Interviewer: The target is a spore coat protein from Bacillaceae: MEEKNKKCIHDVLMTIPPNYPVNTIYLNGFPVKVWAFSNMDCEKCVAYFVNEEGQVVIFDIAKIDGISFGELEDDDFDDC

The starting minibinder is: PSRIELWAEKTQADIEYFEKNPDYLVAQLMDLGLSKKEGKEAIRDVIEDDKRWLEVYKKLVAAEQ

Folding the sequences together gives this model.
């Protein structure tokens, strides 16, 4: 379960470019609000995000349970 | 501005943040279990990677103009 979850999240992060909009990261089921994906380090298994305050916050990829993409409830564009 | 222009601007800002706040970011990495040396290496590596992405974005923006 943890290995499958880590694999799925890792694969998702590898497919998005730096600064792709992310509004929520779920850690052990607990939602953490962020603003955008910044980058990741696959070897060290960490991911960098920018929060609403403009600070970089860092998470262990293995502990991320889910990712919610998009801007915070503002539907400025619907480009998919 | 185009989506790529926005991503270029934000990536530039991320690089500046990483360069201005290395101690804070290394501390976060150490809280996740990395050594201080590993943390400094990770920050250096992510800056280098963001700079590569920034060059890609800049070329794409220039091609649009």

Designer: Every structure and outcome here is computed, with no binding measured.

Interviewer: Binder W7 rests on target P17 and Y20, F18 touches target Y48 and V56, and D50 hydrogen-bonds to target N39. How does W7M/F18M/D50N stack up against the start?

Designer: Roughly level in predicted binding, so the start remains the running best. M7 trades target Y20 for N19, M18 loses target Y48, and N50 keeps the hydrogen bond.

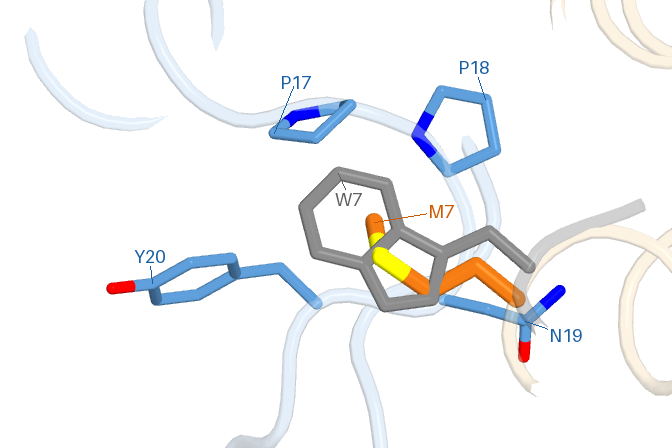
W7M near target P17, N19 and Y20, with the old side chain gray, the new one orange and target residues blue. Only one of the repeated predictions is pictured each time, with dashes for its possible hydrogen bonds; the text counts only contacts that most of the models share.

Interviewer: Binder A13 has no lasting contact, while L34 and A42 touch target K44. Would A13R/L34F/A42L bind less well?

Designer: No, about as well, by prediction. F34 adds target V46 and L42 adds target D41, but binder L29 and I43 lose contacts, perhaps cancelling the gain.

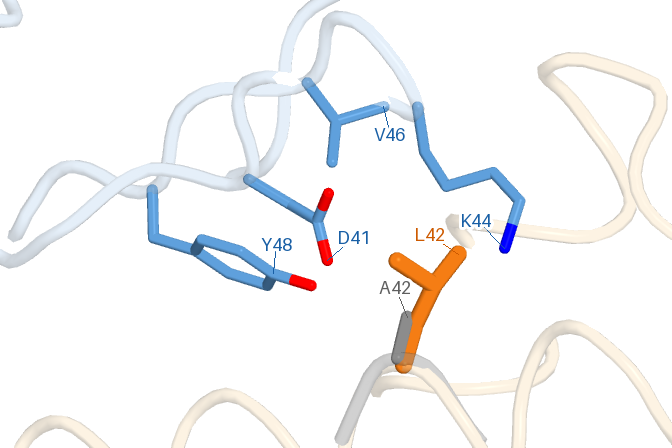
A42L near target D41 and K44.

Interviewer: Binder L25 lies against target V56 and I58, and I43 against target Y48. Is L25Y/I43L likely to make the binder stickier?

Designer: No, it is predicted to be less sticky. Y25 hydrogen-bonds to the backbone of target V56, while binder Q28 loses its bonds to that strand. The tyrosine may displace a better partner, though L43 also slips away from target Y48.

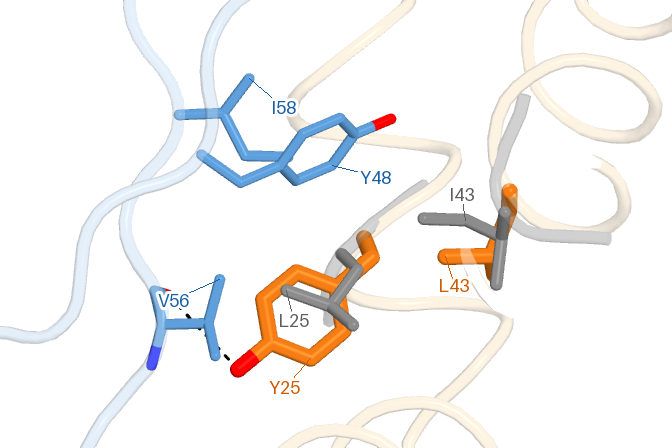
L25Y/I43L near target Y48, V56 and I58.

Interviewer: Binder K10 touches target N19, A42 touches target K44, and D50 bonds to target N39. How would K10G/A42L/D50N change the interaction?

Designer: It is predicted to strengthen it, making this the running best. G10 only grazes target N19, L42 reaches target D41, and N50 bonds to both target S38 and N39. An amide can donate as well as accept hydrogen bonds, which may help, but no single mutation can be credited.

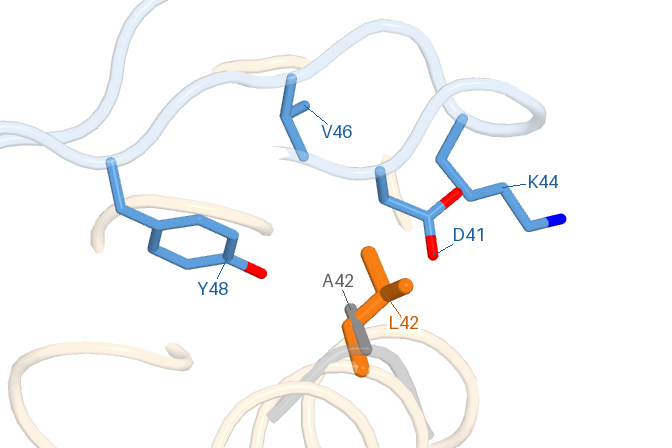
A42L beside target D41 and K44.

Interviewer: Binder L42 meets target D41 and K44, and W53 covers target P17 and P18. How does L42M/W53Y stack up?

Designer: Far behind in predicted binding. The binder has no reliable placement, so contacts can't explain why. Tyrosine may cover the prolines less well than the broader tryptophan.

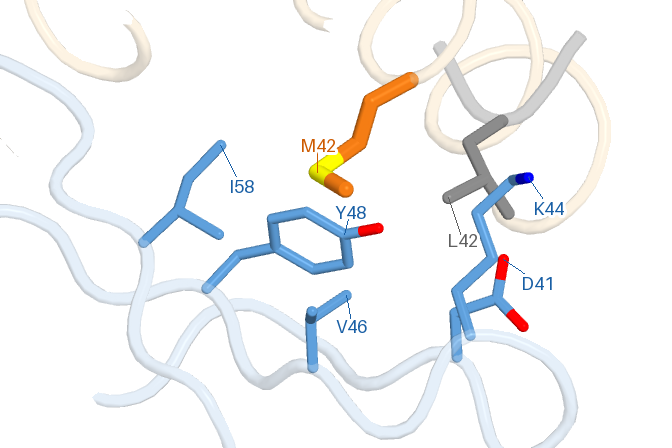
L42M near target D41 and K44.

Interviewer: Binder W7 now covers target P17, N19, Y20 and P21, and D49 bonds to target N39. Would W7M/D49E bind less well?

Designer: No, it is predicted to bind better, so both mutations carry forward. M7 keeps only target P17 and N19, and E49 hardly reaches target N39. These thinner contacts don't explain the gain.

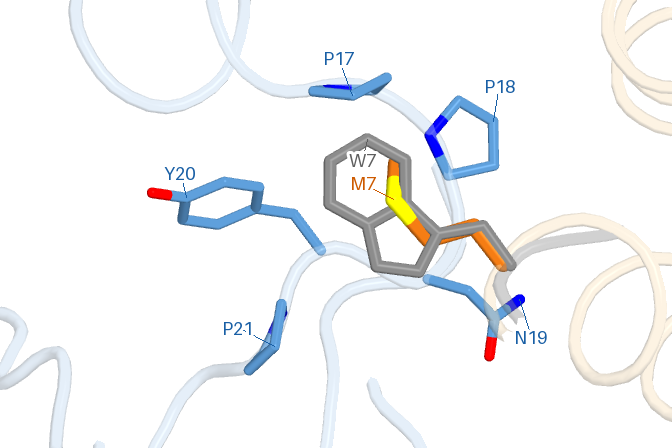
W7M beside the target loop from P17 to P21.

Interviewer: Binder E9 has no lasting contact, while Q28 hydrogen-bonds to the target backbone at V56 and I58. Is E9R/Q28D likely to be stickier?

Designer: No, far less sticky by prediction, with no dependable docking. Aspartate is shorter and lacks glutamine's donor group, so it probably cannot bridge that strand, though E9R may contribute.

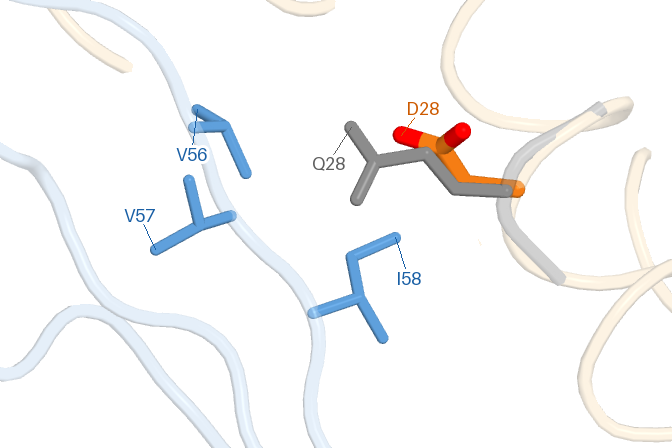
Q28D near target V56, V57 and I58.

Interviewer: Binder G10 now bonds through its backbone to target N19, L42 meets target D41 and K44, and Y57 bonds to target P18's backbone. How would G10H/L42V/Y57I change the interaction?

Designer: It is predicted to weaken it greatly, leaving the complex uncertain. Isoleucine lacks tyrosine's hydroxyl, one possible cause among the three changes.

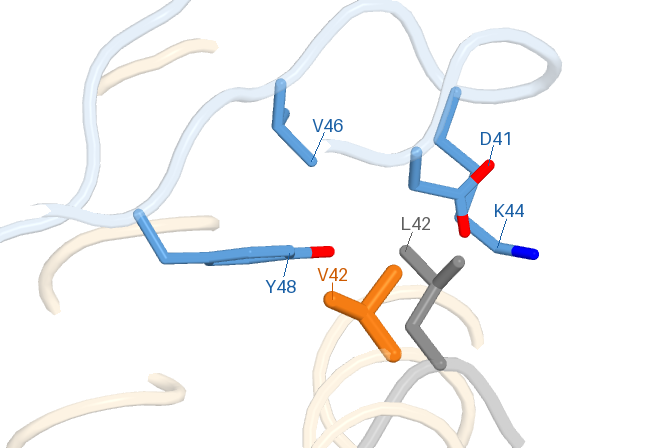
L42V near target D41 and K44.

Interviewer: Binder D14 bonds to target N19 and S38, and E38 forms a salt bridge with target K44. How does D14L/E38N compare?

Designer: Far behind in computed binding, with no trustworthy arrangement. Leucine's side chain cannot hydrogen-bond and asparagine has no charge, so either loss could matter.

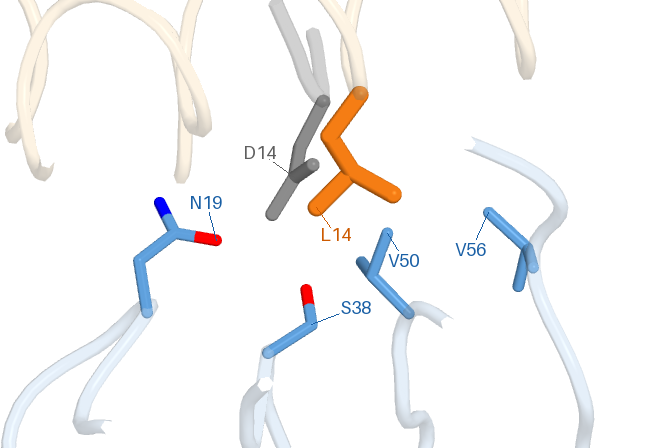
D14L near target N19 and S38.

Interviewer: In the binder's second helix, L25 lies on target V56 and I58, and Q28 bonds to their backbone. Would L25F/Q28Y bind less well?

Designer: Yes, much less well by prediction, and its position is unresolved. Two rings may crowd the strand while removing the amide that holds it.

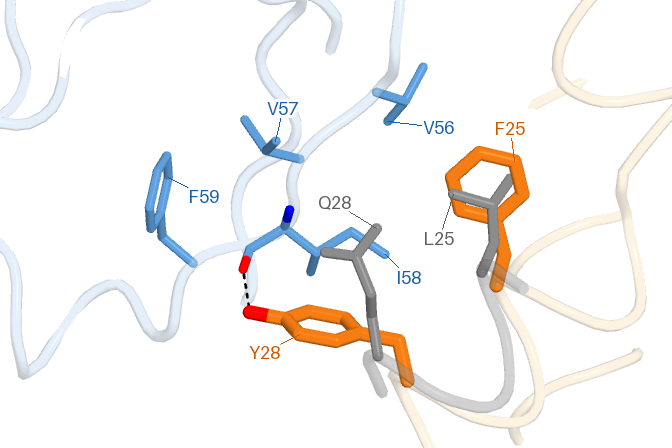
L25F/Q28Y near target V56 and I58.

Interviewer: Binder D14 bonds to target N19 and S38, and F18 touches target Y48 and V56. Is D14T/F18M likely to be stickier?

Designer: No, it is predicted to be far less sticky. Both new residues only skim the target, and binder G10 and T11 lose their bonds to target N19. Aspartate may anchor that whole polar cluster.

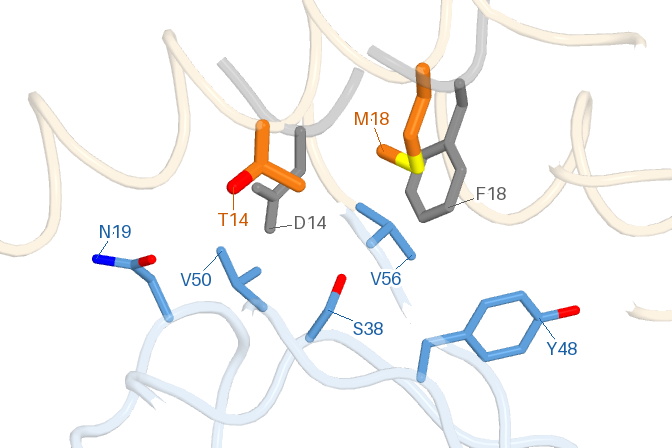
D14T/F18M near target N19, S38 and V56.

Interviewer: Binder F18 touches target Y48 and V56, N50 bonds to target S38 and N39, and Y57 to target P18. How would F18Y/N50D/Y57N change the interaction?

Designer: The modelled interaction weakens sharply. Y18 gains a bond to target S38, but D50 loses that partner and N57 has no lasting contact. Those losses probably outweigh the gain.

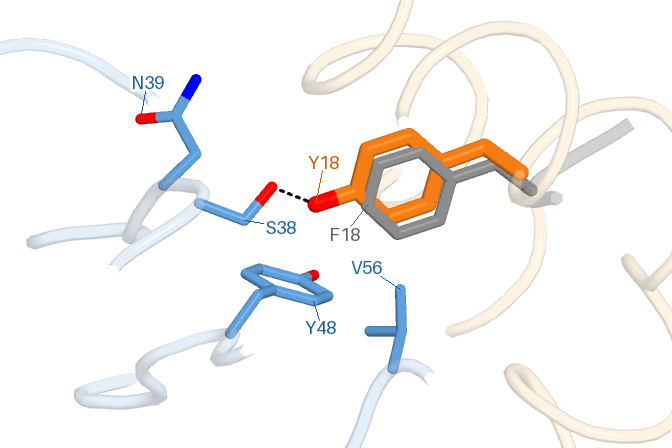
F18Y near target S38, Y48 and V56.

Interviewer: Binder F18 rests on target Y48 and V56, and loop residue L34 on target K44. How does F18M/L34F stack up?

Designer: Ahead in predicted binding, becoming the running best. M18 keeps only target V56, while F34 adds target V46, taking over from binder L29, and binder E38 loses its salt bridge. The ring may fill that patch better, but each mutation also appears in a level variant, so context seems to matter.

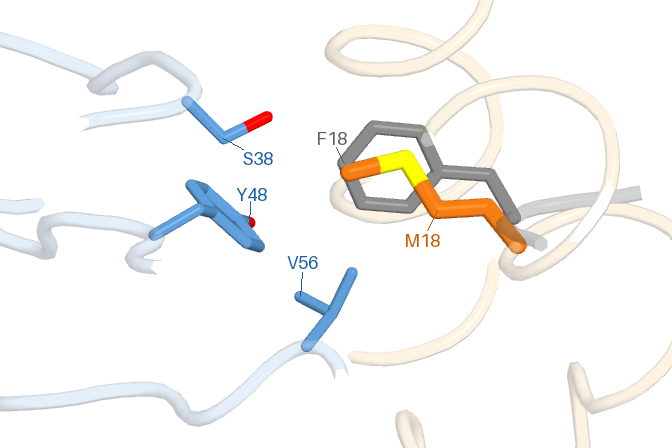
F18M near target Y48 and V56.

Interviewer: Binder M18 touches target V56, Q28 bonds to that strand, and F34 covers target K44 and V46. Would M18F/Q28T/F34L bind less well?

Designer: Yes, less well by prediction. The reverted residues regain their old contacts, while T28 touches target I58 without the backbone bonds. Threonine is probably too short, though undoing the previous gain could also explain it.

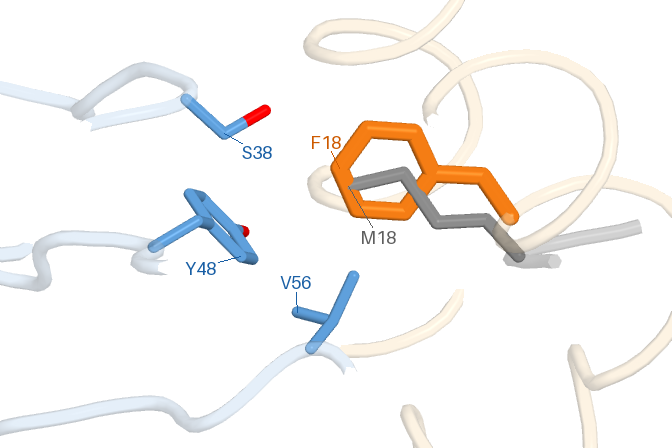
M18F near target Y48 and V56.

Interviewer: Binder V46 sits against target N39 and Y48, and W53 against target P17 and P18. Is V46D/W53L likely to be stickier?

Designer: No, it is expected to be less sticky. D46 gains a bond to target N39, but L53 loses target P17. Reduced proline coverage, or the cost of burying a charge, may be responsible.

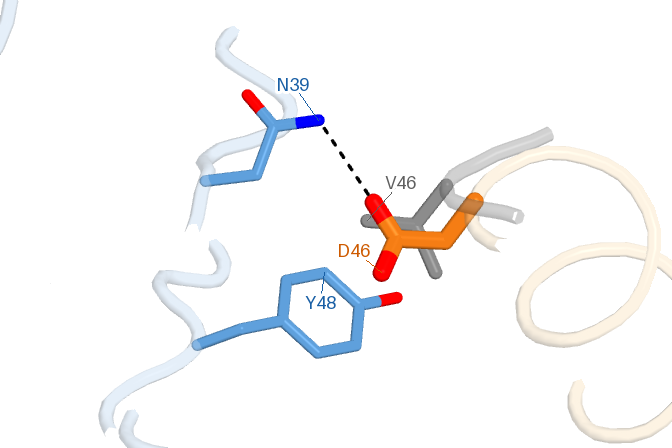
V46D near target N39 and Y48.

Interviewer: Binder D14 bonds to target N19 and S38, Q28 to target V56 and I58, and F34 touches target K44 and V46. How would D14Y/Q28M/F34M change the interaction?

Designer: It is predicted to weaken it greatly, with no credible placement. Disrupting both sets of hydrogen bonds is a plausible cause.

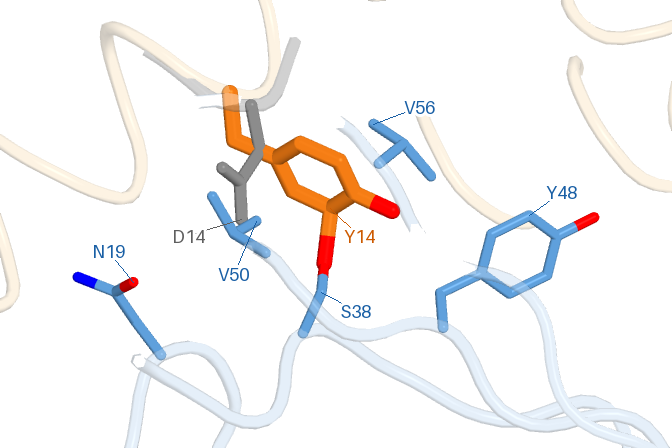
D14Y near target N19 and S38.

Interviewer: Binder Y17 touches target Q55 and V56, F34 covers target K44 and V46, and N50 bonds to target S38 and N39. How does Y17F/F34L/N50D compare?

Designer: Far behind in predicted binding. F17 keeps the same partners, but L34 loses target V46 and D50 loses target S38, so the reversions are the likelier causes.

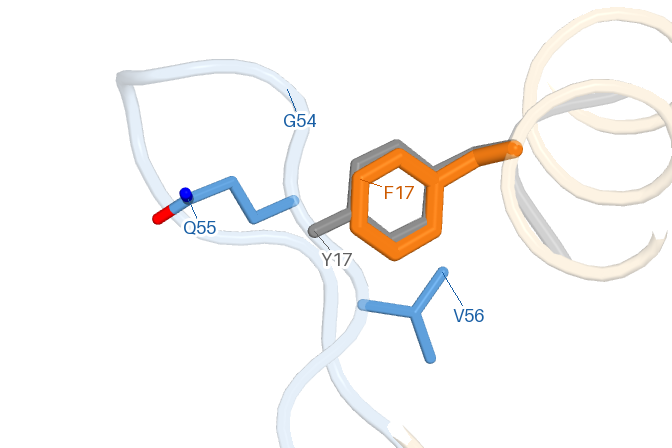
Y17F near target Q55 and V56.

Interviewer: Binder Q28 bonds to target V56 and I58, and L29 touches target I58. Would Q28F/L29F bind less well?

Designer: Yes, far less well by prediction. F29 adds target V46 and Y48, but F28 makes no backbone bonds, and binder L32 loses target I58 and F59. Extra bulk apparently cannot replace those interactions.

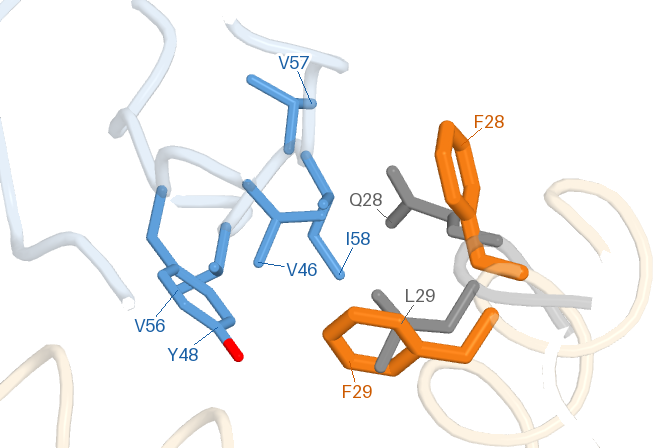
Q28F/L29F near target V46, Y48 and I58.

Interviewer: Binder M7 now touches target N19 and Y20, E38 grazes target K44, and Y57 bonds to target P18. Is M7L/E38P/Y57L likely to be stickier?

Designer: No, it is predicted to be far less sticky, with no reliable complex. Leucine cannot replace tyrosine's hydrogen bond, and proline may disturb the third helix.

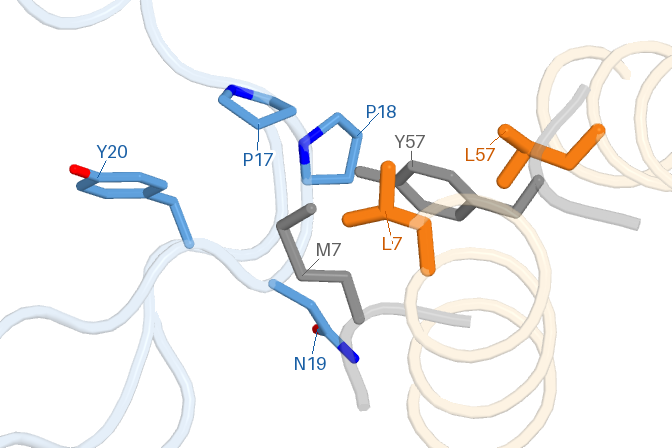
M7L/Y57L beside the target loop from P17 to Y20.

Interviewer: Which design is best overall?

Designer: The one carrying W7M/K10G/F18M/L34F/A42L/D49E/D50N, predicted to bind far better than the start, with a confidently modelled interface: PSRIELMAEGTQADIEYMEKNPDYLVAQLMDLGFSKKEGKELIRDVIEENKRWLEVYKKLVAAEQ

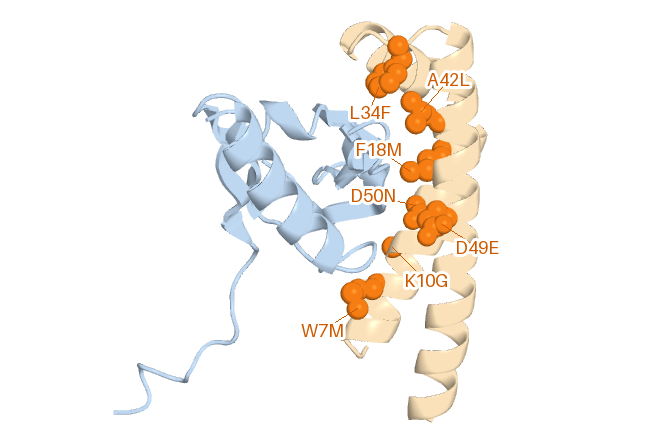
The final complex, with the target pale blue, the binder pale orange and side chains that differ from the start as orange spheres.

Interviewer: What does this target want from a binder?

Designer: The predictions favor well-placed hydrogen bonds: binder aspartate 14 for target N19 and S38, glutamine 28 for the target backbone at V56 and I58, asparagine 50 for target S38 and N39, and tyrosine 57 for target P18's backbone.

Around these, they favor nonpolar packing: binder W53 over the target prolines, Y17, M18, L25, L29 and L32 along the target strand from Q55 to F59, V46 against target Y48, and F34 and L42 beside target K44.

They disfavor replacing those polar anchors, putting aromatic rings at binder positions 25, 28 or 29, and shrinking W53. Because the mutations come in groups, each single-position preference remains an inference.